# Exploring a nanobody interface with toxin RelE

The target is the bacterial toxin RelE: MRIIAVKNLKEFWERHPQAKNSLKSWHDETKKANWNNTQDIKKRYIRADFLKNNRVIFDISGNRCRLVVEINYNFKIVFIKFIGTHKEYEEIDPEMINEY

The starting nanobody, numbered sequentially along its chain: QVQLVESGGGSVQAGGSLRLSCAASGRTDSITAMAWFRQAPGKERENVAVIISEDDSTYYAESVKGRFTISRDNAKNTVYLQMNSLKPEDTAVYYCAAEAASRSRSGYLISEYYWGQGTQVTVSS

This is the structural model for those sequences.
Amino acid sequence: MRIIAVKNLKEFWERHPQAKNSLKSWHDETKKANWNNTQDIKKRYIRADFLKNNRVIFDISGNRCRLVVEINYNFKIVFIKFIGTHKEYEEIDPEMINEY
Amino acid sequence: QVQLVESGGGSVQAGGSLRLSCAASGRTDSITAMAWFRQAPGKERENVAVIISEDDSTYYAESVKGRFTISRDNAKNTVYLQMNSLKPEDTAVYYCAAEAASRSRSGYLISEYYWGQGTQVTVSS
Repeated sequence: MRIIAVKNLKEFWERHPQAKNSLKSWHDETKKANWNNTQDIKKRYIRADFLKNNRVIFDISGNRCRLVVEINYNFKIVFIKFIGTHKEYEEIDPEMINEY
Repeated sequence: QVQLVESGGGSVQAGGSLRLSCAASGRTDSITAMAWFRQAPGKERENVAVIISEDDSTYYAESVKGRFTISRDNAKNTVYLQMNSLKPEDTAVYYCAAEAASRSRSGYLISEYYWGQGTQVTVSS
């Protein structure tokens, strides 16, 4: 998959160094992945949540971090919509981020 | 905030060409990708092309590959869609879209999707 807005991961793990290895692992695995549908993701990330508008929530670093992405399966692109702590995630609507 | 304004739509005969433009204004330095979508009457909106701000890499829907070219002029904050060998099936409203990063009041980064008003493209046989 092509991953967009990787800068957002780097900014987050610079503030949260304990998440760095987990986020880098997710990034490296996803970059090599060829996801065609949600089942391909669920096989690897069994606790992933699937939302409207091709959005996916990943639990990273033992539930300390939430990663929200939007996936274009046709283009094999993953857009990073949000990366934050569990507490920061409670402040957003992950389906409605674009409505700001 | 990002504002998008499309132009260049119109009517053309099959086999013709059109060039759409999308001018971005506001926080254009936060744009990570720009895209063209289209929606024909009675159909779902389709992503036809994407350009990535980081390296200008491009992606195309199979239905337009080899006929359409997305490009960017960074100096003007403008994205183009060159549409060649147009077919009646290309008739739709074309929308420009931008993915842009922003920072919440709490300081975390989020990514937002902004839309233009759309421009009509009509291809007659």

Every structure and every verdict on binding here comes from prediction, not measurement.

## Mutant 1

Q: In the nanobody, Thr32 and Ala33 graze target Ile4 and Phe79, while Asp55 forms a salt bridge with target Arg2. What does T32M+A33S+D55M do?

A: It gives a far poorer predicted binder, so the starting design remains the parent, the best so far. No reliable pose emerges. Methionine cannot keep the salt bridge, but any of the replacements could be responsible.

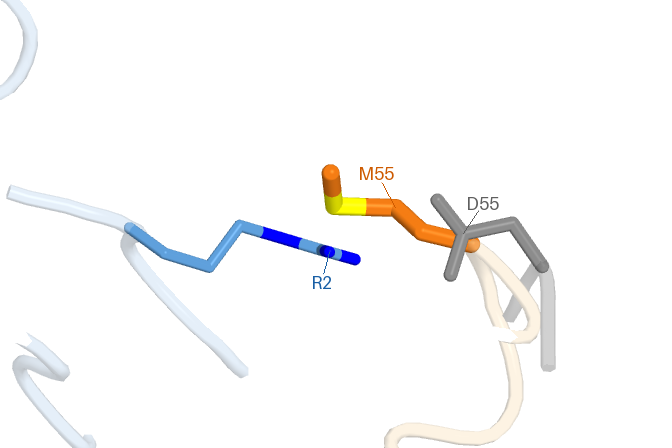
D55M overlaid on the parent's pose near target Arg2, with the old side chain gray, the new one orange and target residues blue. These views use one predicted model apiece and draw its polar contacts as dashes; the text goes by what most predictions agree on, which may be fewer bonds.

## Mutant 2

Q: In CDR3, Glu99 contacts target Phe79 and Lys81, Tyr108 lies against target Phe82, Glu88, Glu91 and Ile92, and Glu112 brushes target Lys81 and Tyr100. How does E99D+Y108I+E112R fare?

A: It is expected to be a much stronger binder and becomes the parent. Asp99 keeps the salt bridge to target Lys81, Ile108 retains most of the packing, and Arg112 pairs with target Glu95 and Glu99. Reversing the charge near these acids plausibly helps, though that effect is not isolated.

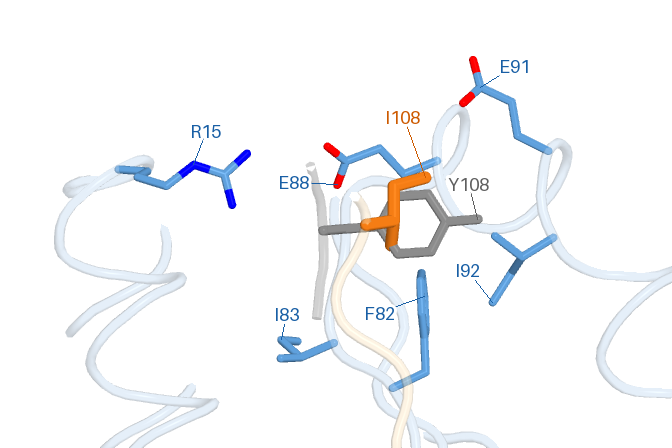
Y108I beside target Phe82, Glu88, Glu91 and Ile92.

## Mutant 3

Q: Binder Glu54 and Asp99 form salt bridges with target Arg2 and Lys81, and Ser106 skims target Glu91. What follows from E54M+D99N+S106I?

A: Predicted binding hardly changes, and the parent stays. Met54 only grazes target Arg2, Asn99 hydrogen-bonds to target Lys81 and touches Phe79, and Ile106 rests on target Glu91. New packing may offset the lost charge pairs.

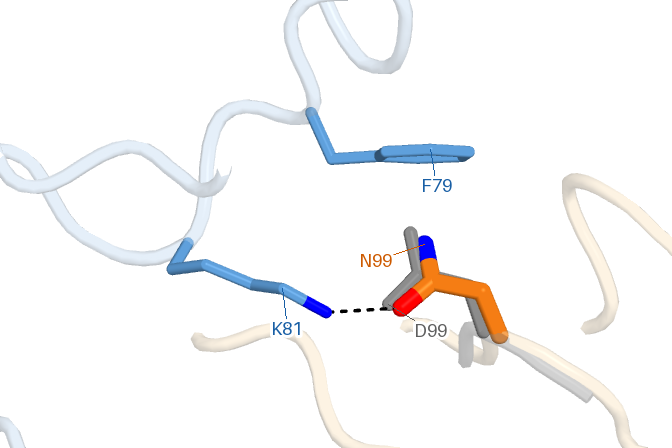
D99N with target Phe79 and Lys81.

## Mutant 4

Q: Binder Ala33 brushes target Phe79, and Arg112 pairs with target Glu95 and Glu99. Tyr59, in CDR2, hydrogen-bonds to target Arg2 and covers Phe75 and Ile77. What about A33K+Y59I+R112T?

A: The set is predicted to be severely damaging and is dropped. Lys33 pairs with target Glu70, but Ile59 lacks the hydrogen bond, Thr112 lacks the salt bridges, and binder Asn47, Val50 and Ala61 leave target Phe75. Loosening that hydrophobic patch probably contributes.

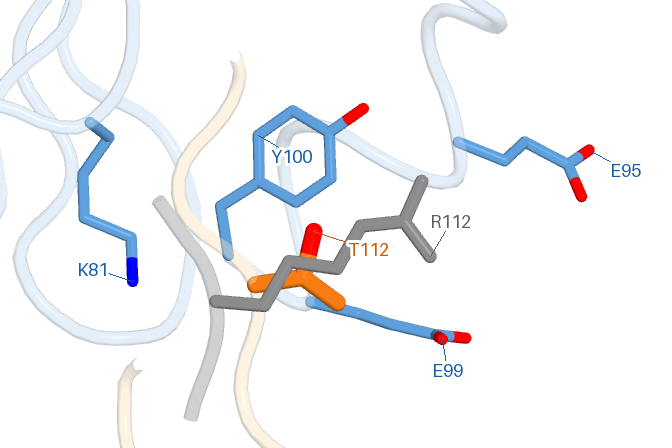
R112T among target Lys81, Glu95, Glu99 and Tyr100.

## Mutant 5

Q: Binder Tyr59 spans target Arg2, Phe75 and Ile77, whereas Ser104 just reaches target Ile92 and Glu95. How does Y59P+S104R compare?

A: It is predicted to destabilize the complex greatly, so the parent stands. Pro59 touches only target Phe75, and Arg104 finds no lasting partner. Losing tyrosine's hydroxyl and broad ring is a likely cause, and proline may also strain the backbone.

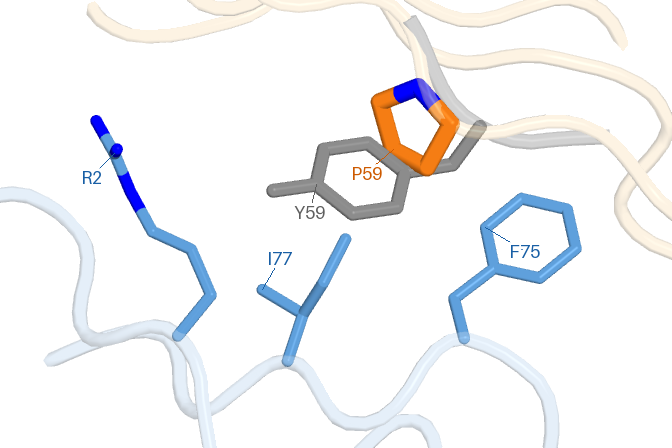
Y59P facing target Arg2, Phe75 and Ile77.

## Mutant 6

Q: Binder Val50 sits against target Phe75, Ser106 skims target Glu91, and Tyr113 leans on target Glu70. What comes of V50I+S106G+Y113L?

A: These replacements are predicted to be tolerated, without displacing the parent. Ile50 still meets target Phe75, Gly106 makes no stable contact, and Leu113 turns to target Tyr100. The tyrosine at binder position 113 appears dispensable.

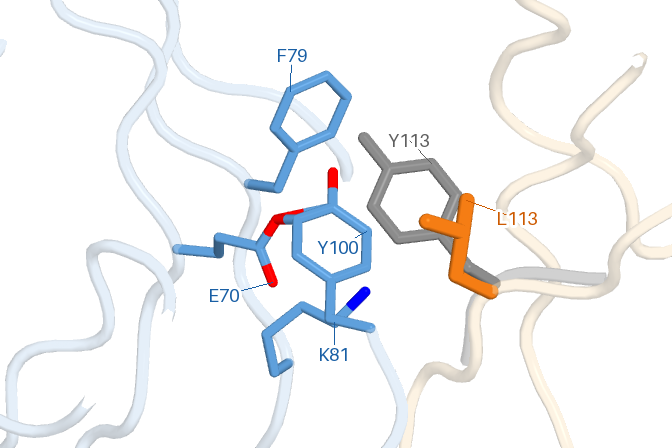
Y113L near target Glu70, Phe79, Lys81 and Tyr100.

## Mutant 7

Q: Binder Ile108 covers target Phe82, Glu88 and Ile92, Ile110 grazes target Lys81, Ile92 and Glu95, and Arg112 bridges target Glu95 and Glu99. Where does I108Y+I110G+R112S lead?

A: A much weaker binder is expected, and nothing is kept. Tyr108 adds contact with target Tyr100, but Ser112 has no salt bridges, the pose moves, and binder Tyr59 loses its hydrogen bond to target Arg2. Gly110 may make CDR3 too flexible.

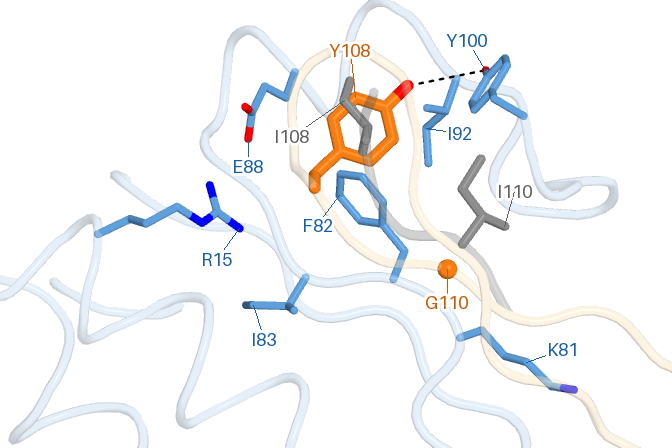
I108Y+I110G around target Lys81, Phe82, Glu88 and Ile92.

## Mutant 8

Q: Binder Ser57 hydrogen-bonds to target Arg2, Ser106 brushes target Glu91, and Tyr113 touches target Glu70. What is the effect of S57G+S106Y+Y113G?

A: Predicted binding stays level, leaving the parent in place. Gly57 loses the bond and Gly113 the packing, while Tyr106 settles on target Glu91. The other CDR2 contacts with target Arg2 may make Ser57 redundant.

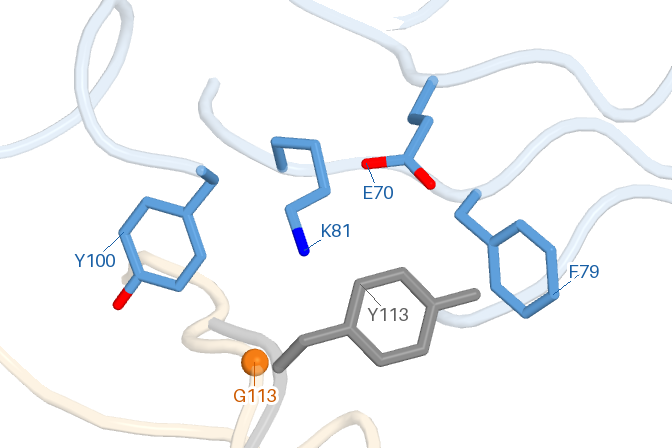
Y113G with target Glu70, Lys81 and Tyr100.

## Mutant 9

Q: Binder Ser102 has no regular partner, Arg112 pairs with target Glu95 and Glu99, and Tyr113 meets target Glu70. How does S102T+R112Y+Y113T turn out?

A: It is a comparable predicted binder, and the parent is retained. Thr102 stays free, Tyr112 gives up the salt bridges, and Thr113 hydrogen-bonds to target Lys81. Either that bond compensates, or the bridges matter less than mutant 2 suggests.

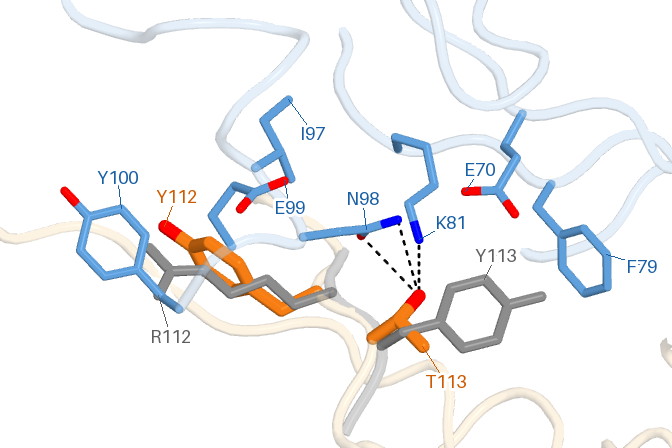
R112Y+Y113T near target Glu70, Lys81 and Glu99.

## Mutant 10

Q: Binder Ala101 makes no consistent contact, and Tyr113 rests on target Glu70. What happens with A101S+Y113S?

A: The pair is predicted to be advantageous and is carried forward. Ser101 grazes target Asn8, Ser113 hydrogen-bonds to target Lys81, and binder Tyr59 regains packing against target Arg2. A hydroxyl suits lysine's amino group, although the same bond brings no net gain in mutant 9.

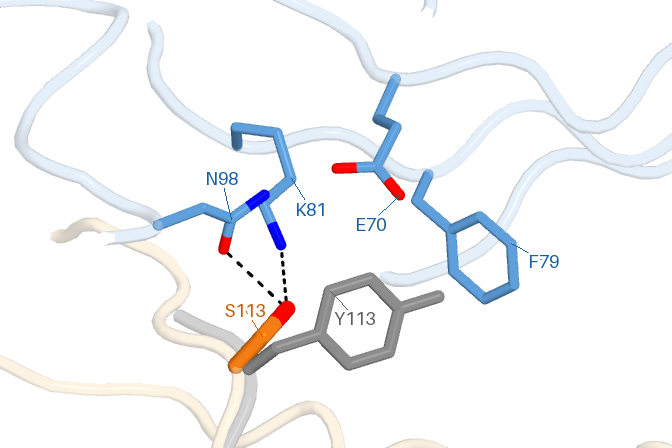
Y113S beside target Glu70, Phe79 and Lys81.

## Mutant 11

Q: Binder Tyr59 engages target Arg2, Phe75 and Ile77, Ser104 skims target Ile92, and Tyr114 lacks a steady partner. How does Y59L+S104R+Y114L fare?

A: This far poorer predicted binder is discarded. Leu59 keeps the hydrophobic contacts but loses target Arg2, Arg104 brushes target Asp93, and Leu114 stays unengaged. Hydrophobicity alone seems insufficient at position 59, though S104R, shared with mutant 5, could contribute.

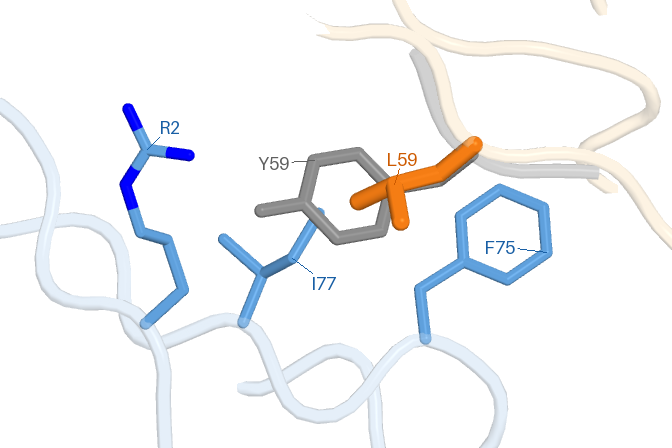
Y59L against target Arg2, Phe75 and Ile77.

## Mutant 12

Q: Binder Ile52 lies on target Arg2 and Ile4, Glu54 pairs with that arginine, and Ser113 bonds to target Lys81. What does I52V+E54M+S113D yield?

A: Weaker binding is expected, so the parent stays. Val52 keeps both contacts, but Met54 loses the salt bridge. Asp113 pairs with target Lys81 yet sits close to target Glu70, where repulsion may outweigh the attraction.

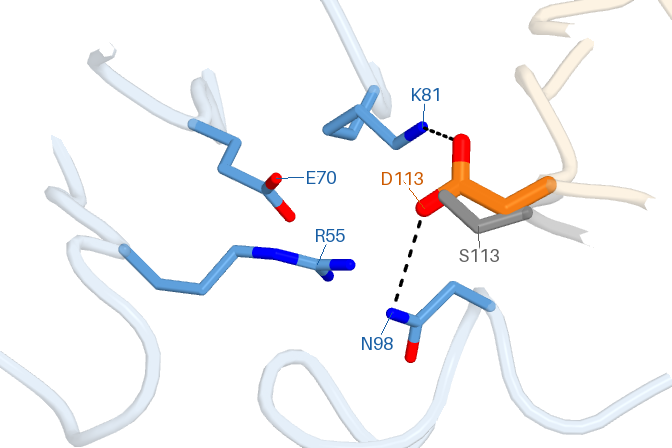
S113D near target Glu70 and Lys81.

## Mutant 13

Q: Binder Thr32 and Ser104 lightly touch target Ile4 and Ile92, and Asp55 pairs with target Arg2. What about T32W+D55E+S104M?

A: The mutant is predicted to be heavily destabilizing and is set aside. There is no trustworthy pose, so contacts cannot explain why. Like mutant 1, it combines a bulkier residue at 32 with a change to Asp55, making both suspects.

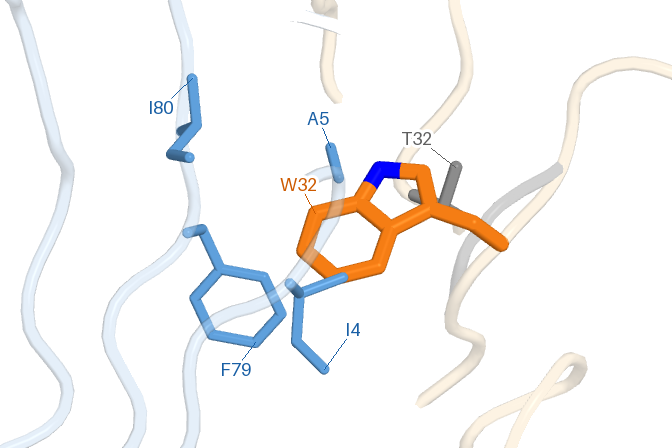
T32W overlaid on the parent's pose near target Ile4, Ala5, Phe79 and Ile80.

## Mutant 14

Q: Binder Ile52 contacts target Arg2 and Ile4, Arg103 pairs with target Glu11, and Ser111 shares a backbone hydrogen bond with target Lys81. What results from I52R+R103Y+S111A?

A: Predicted binding is far weaker, and the parent remains. The placement is too uncertain to read. Arg52 could repel target Arg2, and Tyr103 cannot form a salt bridge, but neither effect is isolated.

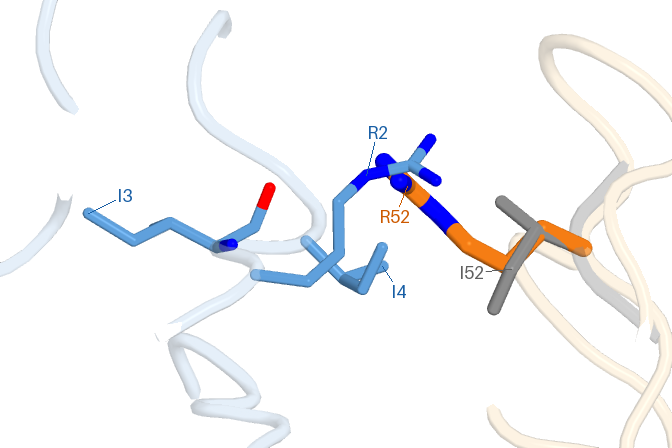
I52R overlaid on the parent's pose beside target Arg2, Ile3 and Ile4.

## Mutant 15

Q: Binder Thr32 grazes target Ile4, Ile108 rests on target Phe82 and Glu88, and Ser113 bonds to target Lys81. How does T32N+I108P+S113W compare?

A: It is a better predicted binder and takes over as parent. Asn32 touches target Ala5 and hydrogen-bonds to target Lys7. Pro108 preserves the packing, perhaps stiffening the loop. Trp113 hydrogen-bonds to target Glu70 and lies against target Phe79, a site that seems suited to indole's NH and ring. The credit cannot be divided.

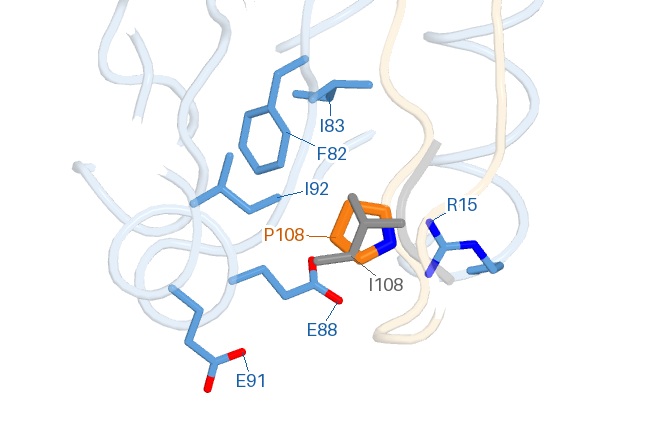
I108P beside target Phe82 and Glu88.

## Mutant 16

Q: Binder Ala33 brushes target Phe79, and Val50 contacts target Phe75 and Ile77. What does A33P+V50I do?

A: It is predicted to be damaging and is not adopted. Pro33 presses on target Phe79, but Ile50 loses target Ile77, and packing thins at target Arg2, Ala5 and Phe75. Since V50I is tolerated in mutant 6, proline distorting CDR1 is the likelier cause.

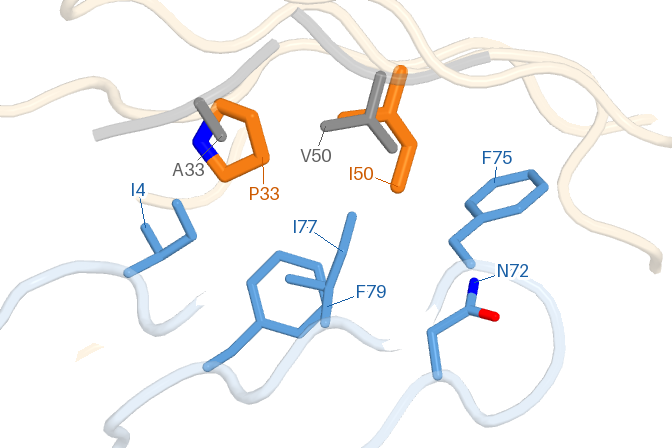
A33P+V50I with target Phe75, Ile77 and Phe79.

## What RelE wants from a binder

The best design is mutant 15, a far better predicted binder than the start, carrying T32N+E99D+A101S+Y108P+E112R+Y113W: QVQLVESGGGSVQAGGSLRLSCAASGRTDSINAMAWFRQAPGKERENVAVIISEDDSTYYAESVKGRFTISRDNAKNTVYLQMNSLKPEDTAVYYCAADASSRSRSGPLISRWYWGQGTQVTVSS

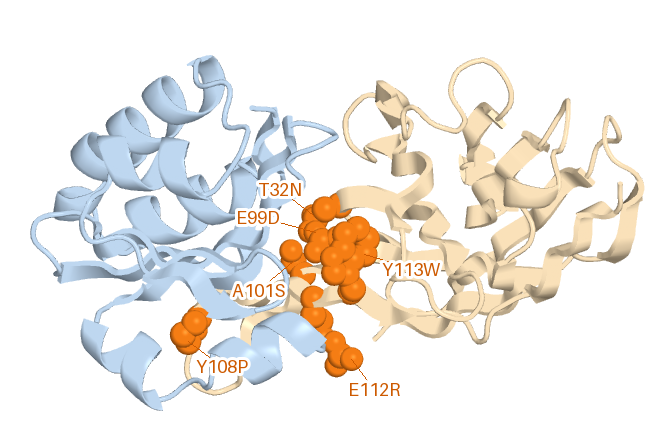
The final complex, with the target pale blue, the binder pale orange and side chains changed from the start as orange spheres.

In CDR2, the predictions favor surrounding target Arg2 with hydrophobic Ile52, acids at 54 and 55, and especially Tyr59, which also joins Val50 and nearby framework residues over target Phe75 and Ile77. In CDR1, they favor polar Asn32 and small Ala33.

In CDR3, they favor Asp99 and the Ser111 backbone holding target Lys81, Arg103 opposite target Glu11, and a compact nonpolar residue at 108 on target Phe82. Position 113 is permissive, with tryptophan in the best design. Arg112 is retained, though it finally engages target Tyr100 instead of the glutamates.

Judging from combined replacements, the predictions argue against removing Tyr59 or replacing Ala33, Asp55 or Ser104. They also disfavor a bulky hydrophobic residue at 32, positive charge at 52, glycine at 110 and an acid at 113.